Researcher: The starting design is a 92-residue minibinder against the plasmid pRiA4b Orf3-like domain-containing protein.

Target: MPRQIFQLKVSLVGVHPPVWRRVLVPAGYTLDRLHRVVQHAMGWRDCHLHSFEIDGTQYGQPDPDGELTVRDELDVRLDAVLGKGSRFHYTYDFGDWWEHDLLVEDAFTADPDERYPTCQAGERACPPEDVGGPAGHQVLLAALADPEHPEHRRLRDWAGDGYDPDAFDSARAATLLRHLC

Starting binder: MSKLEQYKKMKKEKGEVLIPEEAKKKYIKEFKEKVIEIIKEFIKELKKAKEEDLDKVIEKYLHKLEKEANVLRDRLFYYIFQKWQELLKKKQ

The two are predicted to dock like this:
């Protein structure tokens, strides 16, 4: 059977200007493997809980005692619940609540000369971990853009001198994703 | 509007959803058990580590502890969100 690839667009919800990635992922991956792809493609540190919502059903890492209503992401293949045109959601960090819209833009047969997963395109840097969600990110961006802002120096130092909110290196993202082969 | 923004708006308008004491006790117990295990592993690795590797061992276990604290917070927030969603469905 030919190996199928999903082309996914991953977009942060409520973040402006837009932060997004386009990744190519084997359709036979489980949701936990997609979680790792999203983490690396975005630039998150995987230091919080996450969940997927697909057609009203929540998937993630189950609570053994059943207090949280999520199904186990380890047992769900992408091609069992998704197809071209599917839209679904991925939430990372239930304190900052980073919602991502995911769209299956295309499905195609793997190129035998290519390595999957990979990152095809994207824009802008991931928000820093623990910045306070989309609202905190907007505060950070406003402070960084204005040297006269009362918090300019403090927030620049907190984010790090190397943090450029407009930067995205798709070749580096592709390299990181190849380690997930 | 994000789920967190929806929650914050609902909390302001409708009051705070409390976490049952039994659920808090369970999450705190699991957190304590995981922290104790991490500390035991940390001590074991420190005793065997060469001086040149101490920074790496320390950073490894600081990251593990940070993750567990984040997971505890995330569980509490998701529980509140889940219960709030149930209340919204009952009003519809």
């Amino acid at each position: 059977m030919p190996r199928q690839i999903f082309q996914l667009k991953v977009s942060l919800v409520g973040v402006h200007p837009p932060v997004w990635r386009r990744v190519l992922v084997p359709a036979g991956y489980t949701l936990d493997r997609l979680h790792r792809v999203v983490q690396h493609a975005m630039g998150w540190r995987d230091c919080h809980l996450h969940s997927f919502e697909i057609d009203g059903t929540q998937y993630g890492q189950p609570d053994p005692d059943g207090e949280l209503t999520v199904r186990d992401e380890l047992d769900v293949r992408l091609d069992a619940v998704l197809g071209k045109g599917s839209r679904f959601h991925y939430t990372y960090d239930f304190g900052d609540w980073w919602e991502h819209d995911l769209l299956v833009e295309d499905a195609f047969t793997a190129d035998p000369d290519e390595r999957y997963p990979t990152c095809q395109a994207g824009e802008r840097a991931c928000p820093p971990e623990d910045v306070g969600g989309p609202a905190g990110h907007q505060v950070l961006l406003a402070a960084l853009a204005d040297p006269e802002h009362p918090e300019h120096r403090r927030l620049r130092d907190w984010a790090g001198d190397g943090y450029d909110p407009d930067a995205f290196d798709s070749a580096r993202a592709a390299t990181l994703l190849r380690h997930l082969c | 509007m994000s789920k967190l923004e929806q929650y914050k708006k609902m909390k302001k308008e409708k009051g705070e959803v409390l976490i049952p004491e039994e659920a808090k006790k369970k999450y705190i117990k699991e957190f304590k058990e995981k922290v104790i295990e991490i500390i035991k592993e940390f001590i074991k690795e420190l005793k065997k580590a060469k001086e040149e590797d101490l920074d790496k061992v320390i950073e490894k276990y600081l990251h593990k502890l940070e993750k567990e604290a984040n997971v505890l917070r995330d569980r509490l927030f998701y529980y509140i969100f889940q219960k709030w969603q149930e209340l919204l469905k009952k009003k519809q």

How does it sit?

Modeller: Every structure and effect on binding here comes from computation rather than experiment. The binder's third helix supplies most contacts, running past target C47, H48, L49 and F94. Its second helix meets an acidic target loop containing D63, D65 and E67, and its first touches target W97.

Researcher: Take that as the baseline. What about swapping the binder's Y to I at position 27 and Y to T at position 78?

Modeller: Y27 rests against target E67, and Y78 against target L68, V70 and F94. The predicted effect is negative, so neither swap stays. The binder cannot be placed reliably. Smaller side chains may leave gaps, but either swap could be responsible.

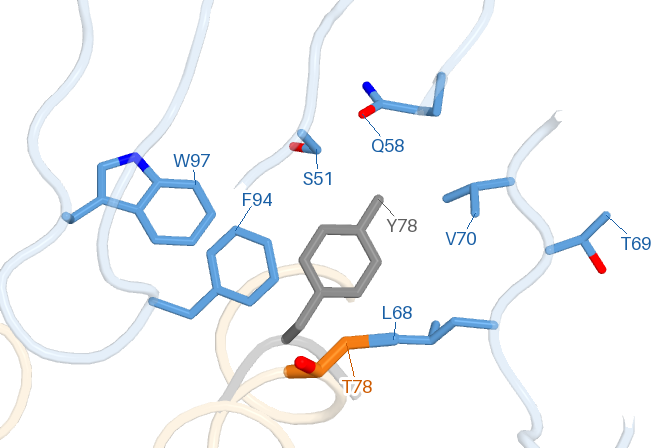
Y to T at position 78 near target L68, V70 and F94, with the old side chain gray, the new one orange and target residues blue. These views use one predicted model apiece and draw its polar contacts as dashes; the text follows the consensus of the predictions, so the two can differ.

Researcher: And F to E at position 81?

Modeller: F81, in the third helix, touches target W97. The swap is predicted to be tolerated, and the baseline stands. E81 finds no lasting partner, suggesting that the ring's contact contributes little.

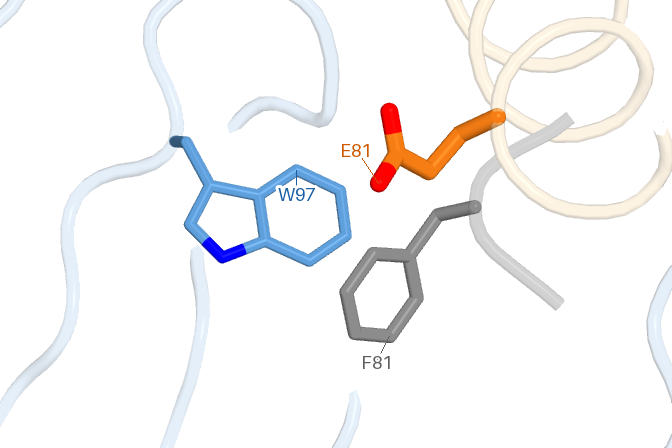
F to E at position 81, beside target W97.

Researcher: What about N to L at position 70 with Y to M at position 78?

Modeller: N70 hydrogen-bonds to the target's C47 backbone and touches H48, while Y78 meets target L68, V70 and F94. The pair brings a predicted loss and is dropped. No dependable arrangement emerges. Leucine's side chain cannot make asparagine's hydrogen bond, which may matter, though that swap is not isolated.

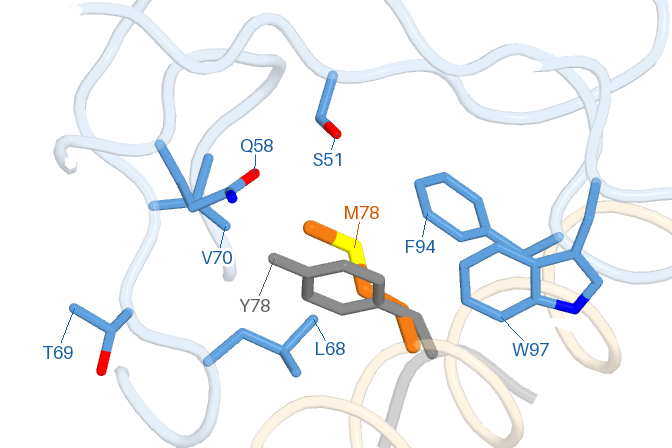
Y to M at position 78, near target L68, V70 and F94.

Researcher: Suppose Y to M at position 78 comes with S to R at position 2 and K to A at position 3?

Modeller: Besides those Y78 contacts, K3 touches target W97, and S2 has no regular partner. The predicted effect is neutral, leaving the baseline unchanged. R2 and A3 form backbone hydrogen bonds with target G95, and M78 still meets target L68 and F94. Methionine may be an adequate hydrophobic substitute, or the other swaps may offset its cost.

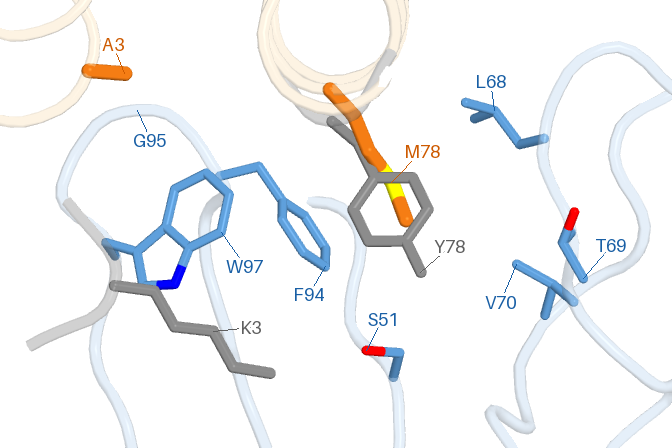
Y to M at position 78 and K to A at position 3, with target L68, F94, G95 and W97.

Researcher: What does Y to F at position 27 do alone?

Modeller: Y27 lies against target E67 from the second helix. There is a large predicted gain, and this design becomes the baseline. F27 touches target L68 as well as E67, and binder E30 now reaches target P64. Removing the hydroxyl probably lets the ring settle against the nonpolar parts of this acidic loop.

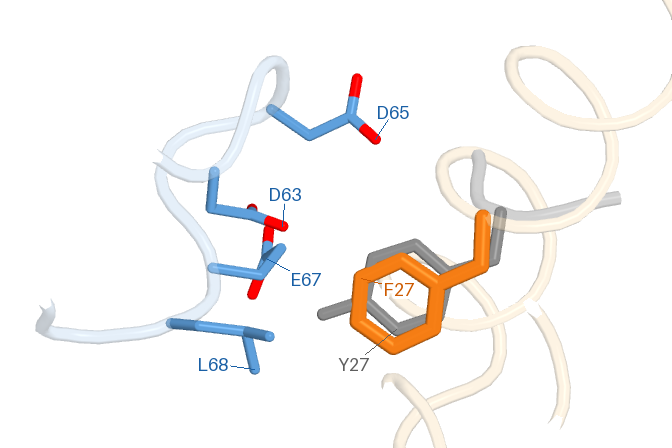
Y to F at position 27, with target D63, D65, E67 and L68.

Researcher: How about D to Y at position 74?

Modeller: D74, in the third helix, hydrogen-bonds to target H48 and the backbone of target L49 and F94. The swap is predicted to be severely damaging, so D74 stays. The binder's placement becomes uncertain. A bulky ring probably cannot fit where a small carboxylate accepts those bonds.

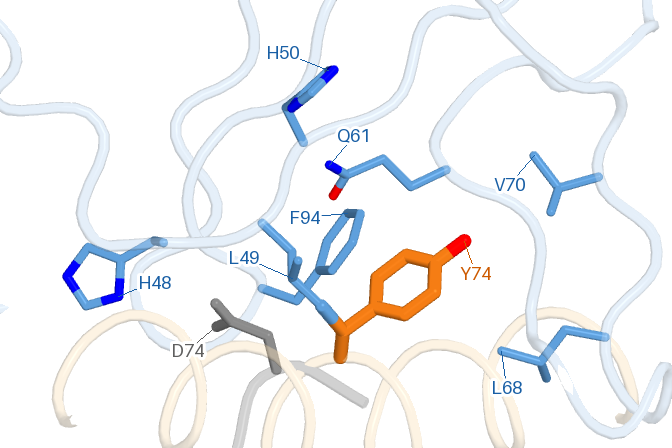
D to Y at position 74, among target H48, L49 and F94.

Researcher: And F to I at position 27?

Modeller: F27 sits against target E67 and L68. The predicted effect is negative, and the baseline keeps phenylalanine. I27 makes no consistent contact, and binder E30 loses target P64. The shorter, branched side chain seems unable to reach the loop, so hydrophobicity alone is probably insufficient.

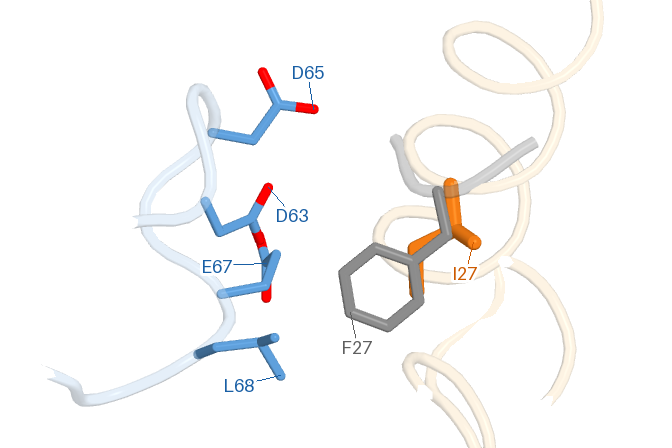
F to I at position 27, near target E67 and L68.

Researcher: What follows from K to F at position 3 and A to R at position 23?

Modeller: K3 forms a salt bridge with target E53 and contacts target W97 and E99, while A23 touches target E67. Little change is predicted, and neither swap is kept. F3 meets target G95 and W97, and R23 pairs with E67's charge. These contacts may balance the lost E53 bridge and the packing that binder L4 and Y7 lose against W97.

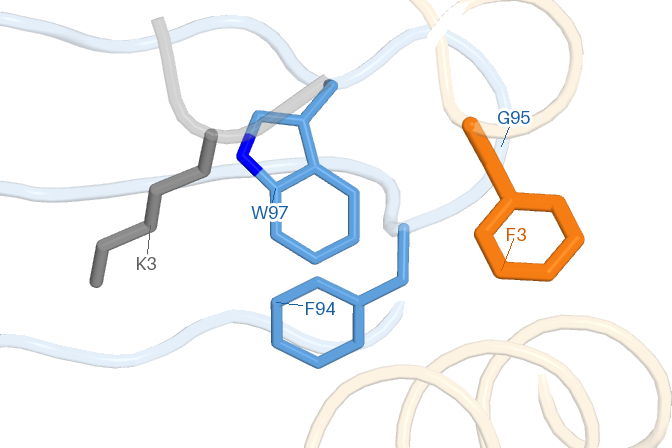
K to F at position 3, with the old binder overlaid on the new pose near target F94, G95 and W97.

Researcher: What about F to M at position 27?

Modeller: This removes the ring lying against target E67 and L68. The predicted loss is large, so F27 remains. M27 only grazes E67, binder E30 comes close to the like-charged target D63, and binder K3 loses its bridge to target E53. Looser packing and charge repulsion could both contribute.

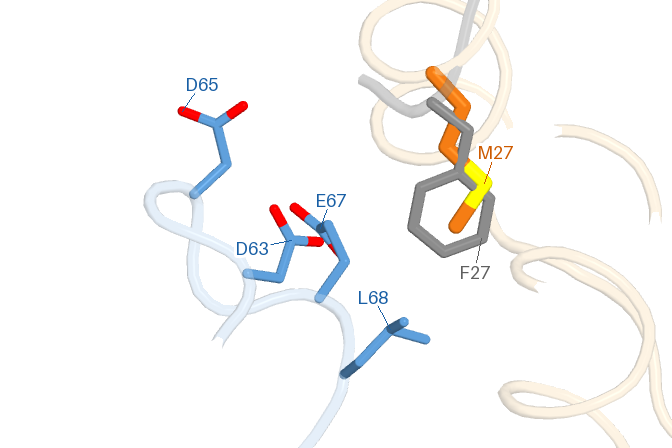
F to M at position 27, with target D63, D65, E67 and L68.

Researcher: And A to V at position 23 with F to N at position 77?

Modeller: A23 touches target E67, and F77, in the third helix, covers target F94 and G95. The pair is predicted to be advantageous, and both enter the baseline. V23 keeps the E67 contact, while N77 touches F94 and hydrogen-bonds to its backbone. An amide may suit that exposed backbone, though valine's extra bulk could also help.

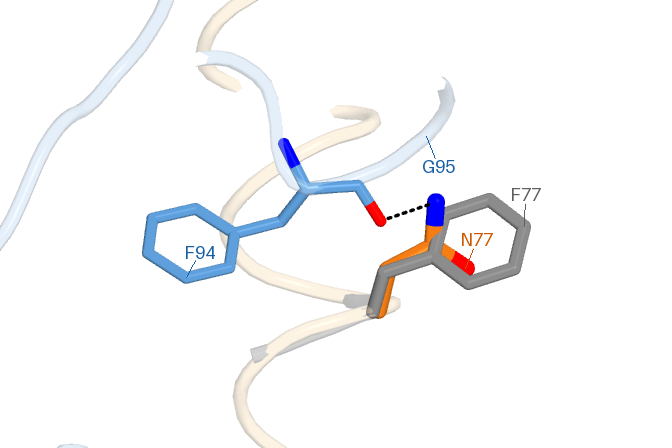
F to N at position 77, beside target F94 and G95.

Researcher: Consider K to R at position 26, E to Q at position 30 and F to Y at position 81.

Modeller: K26 touches target D65 and forms a salt bridge with target E67. E30 meets target P64 near D65, and F81 meets target W97. The predicted effect is neutral, so the baseline holds. R26 retains the bridge, Q30 the P64 contact and Y81 the W97 contact, as might be expected of conservative swaps. Removing E30's charge brings no evident benefit in this combination.

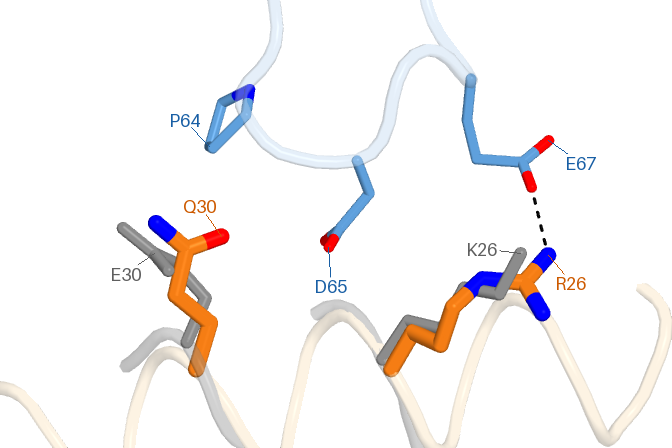
K to R at position 26 and E to Q at position 30, with target P64, D65 and E67.

Researcher: What about F to M at position 27, E to T at position 30 and R to G at position 73?

Modeller: Here F27 touches target D65, E67 and L68, E30 sits on target P64 near the negative D65, and R73 has no stable partner. The predicted effect is positive, and all three carry forward. M27 meets E67, T30 keeps P64 and hydrogen-bonds to D65, and G73 has no lasting contact. Binder K67 gains a salt bridge to target D46, and binder Y78 a hydrogen bond to target Q58. Methionine alone is predicted to be very damaging in the earlier baseline, so its surroundings seem to matter. Replacing a repelling acid with a hydrogen-bond donor is a plausible explanation, but no single swap can take the credit.

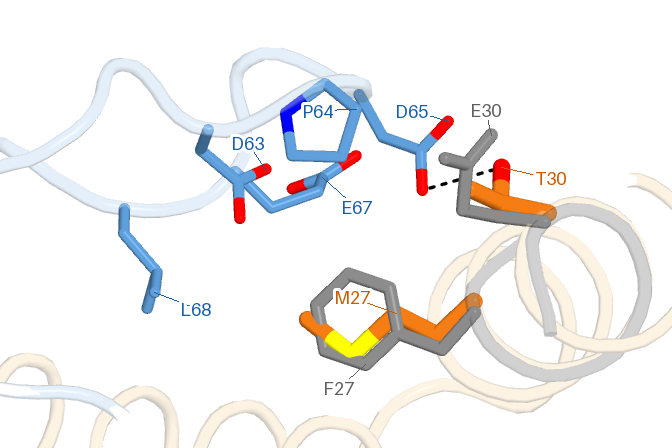
F to M at position 27 and E to T at position 30, with target P64, D65, E67 and L68.

Researcher: How do K to T at position 67, D to K at position 74 and Y to F at position 79 fare?

Modeller: K67 pairs with target D46, D74 bonds to target H48, L49 and F94, and Y79 touches target E67 and L68. The predicted effect is strongly negative, and the design is set aside. T67 keeps only target C47, and F79 only E67. K74 still bonds to H48 and gains a salt bridge with target D93, but loses the backbone hydrogen bonds. Those may outweigh the charge pairing, although the other swaps also shed contacts.

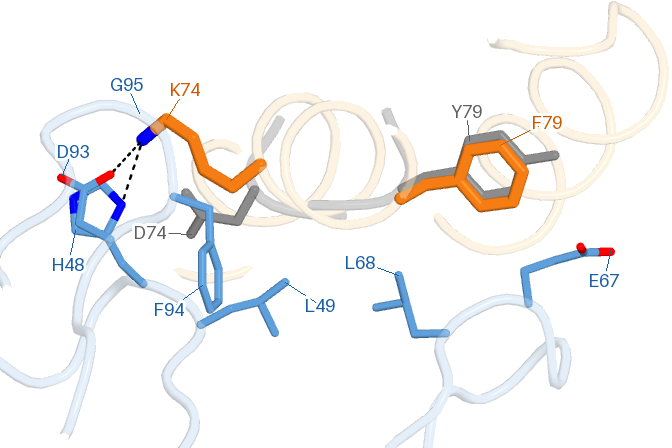
D to K at position 74 and Y to F at position 79, with target H48, L49, E67, D93 and F94.

Researcher: And H to F at position 63, R to H at position 75 and Y to E at position 78?

Modeller: H63 touches target C47, R75 forms salt bridges with target D63 and D65, and Y78 hydrogen-bonds to target S51 and Q58. A predicted loss leaves the baseline in place. F63 adds contact with target R45, but H75 loses the bridges, and E78 loses the hydrogen bonds while remaining against target L68 and F94. Those losses, or a charge on that nonpolar patch, could explain it.

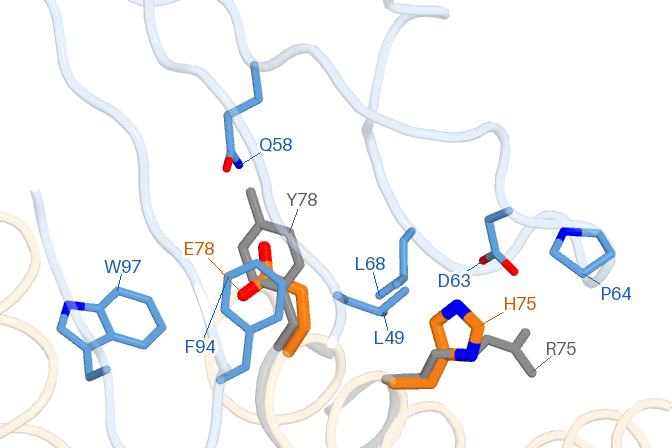
Y to E at position 78 and R to H at position 75, with target Q58, D63, L68 and F94.

Researcher: What about K to R at position 26 with D to E at position 74?

Modeller: K26 pairs with target E67, and D74 bonds to target H48 and the L49 and F94 backbone. Together the swaps are predicted to be tolerated, without displacing the baseline. R26 and E74 preserve those interactions, suggesting that the carboxylate at 74 matters more than its exact reach.

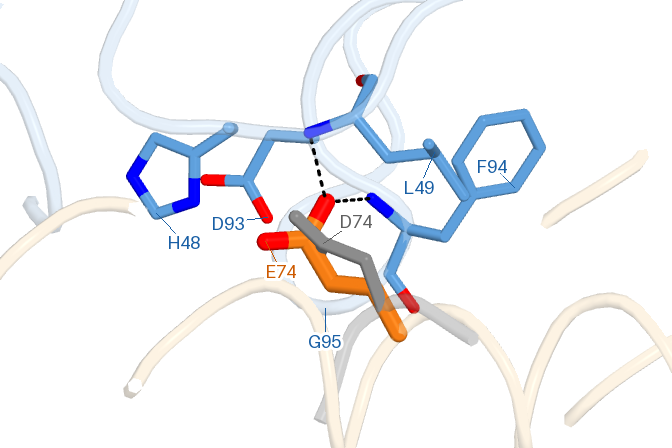
D to E at position 74, among target H48, L49, D93 and F94.

Researcher: Which design is best overall?

Modeller: The one carrying V23, M27, T30, G73 and N77, with a large predicted gain over the start and a confidently modelled interface.

Its sequence: MSKLEQYKKMKKEKGEVLIPEEVKKKMIKTFKEKVIEIIKEFIKELKKAKEEDLDKVIEKYLHKLEKEANVLGDRLNYYIFQKWQELLKKKQ

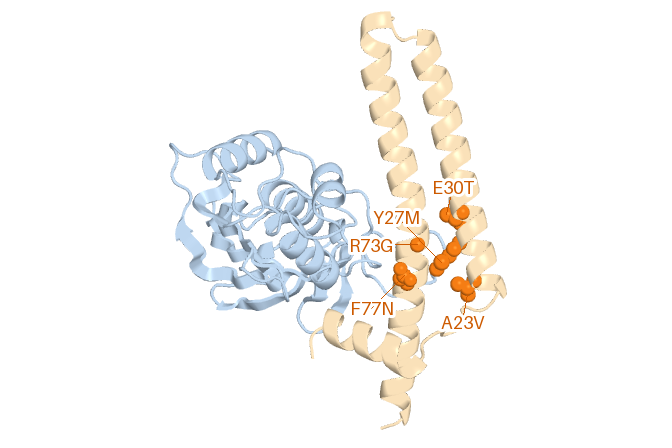
The whole final complex, with the target pale blue, the binder pale orange and side chains that differ from the start as orange spheres.

Researcher: So what does this target want from a binder?

Modeller: The predictions favor a third helix that hydrogen-bonds to the target's backbone, with a carboxylate at 74 and, less certainly, asparagines at 70 and 77. Around these, they favor positive K67 and R75 facing target aspartates, and tyrosine, or possibly methionine, at 78 against target L68 and F94.

Along the target's acidic loop, they favor lysine or arginine at binder position 26. At 27, phenylalanine does best while E30 is present, whereas methionine serves in the design with T30 and G73. Binder position 81 appears permissive. The predictions argue against a bulky ring or positive charge at 74, isoleucine at 27, and probably an acid at 78.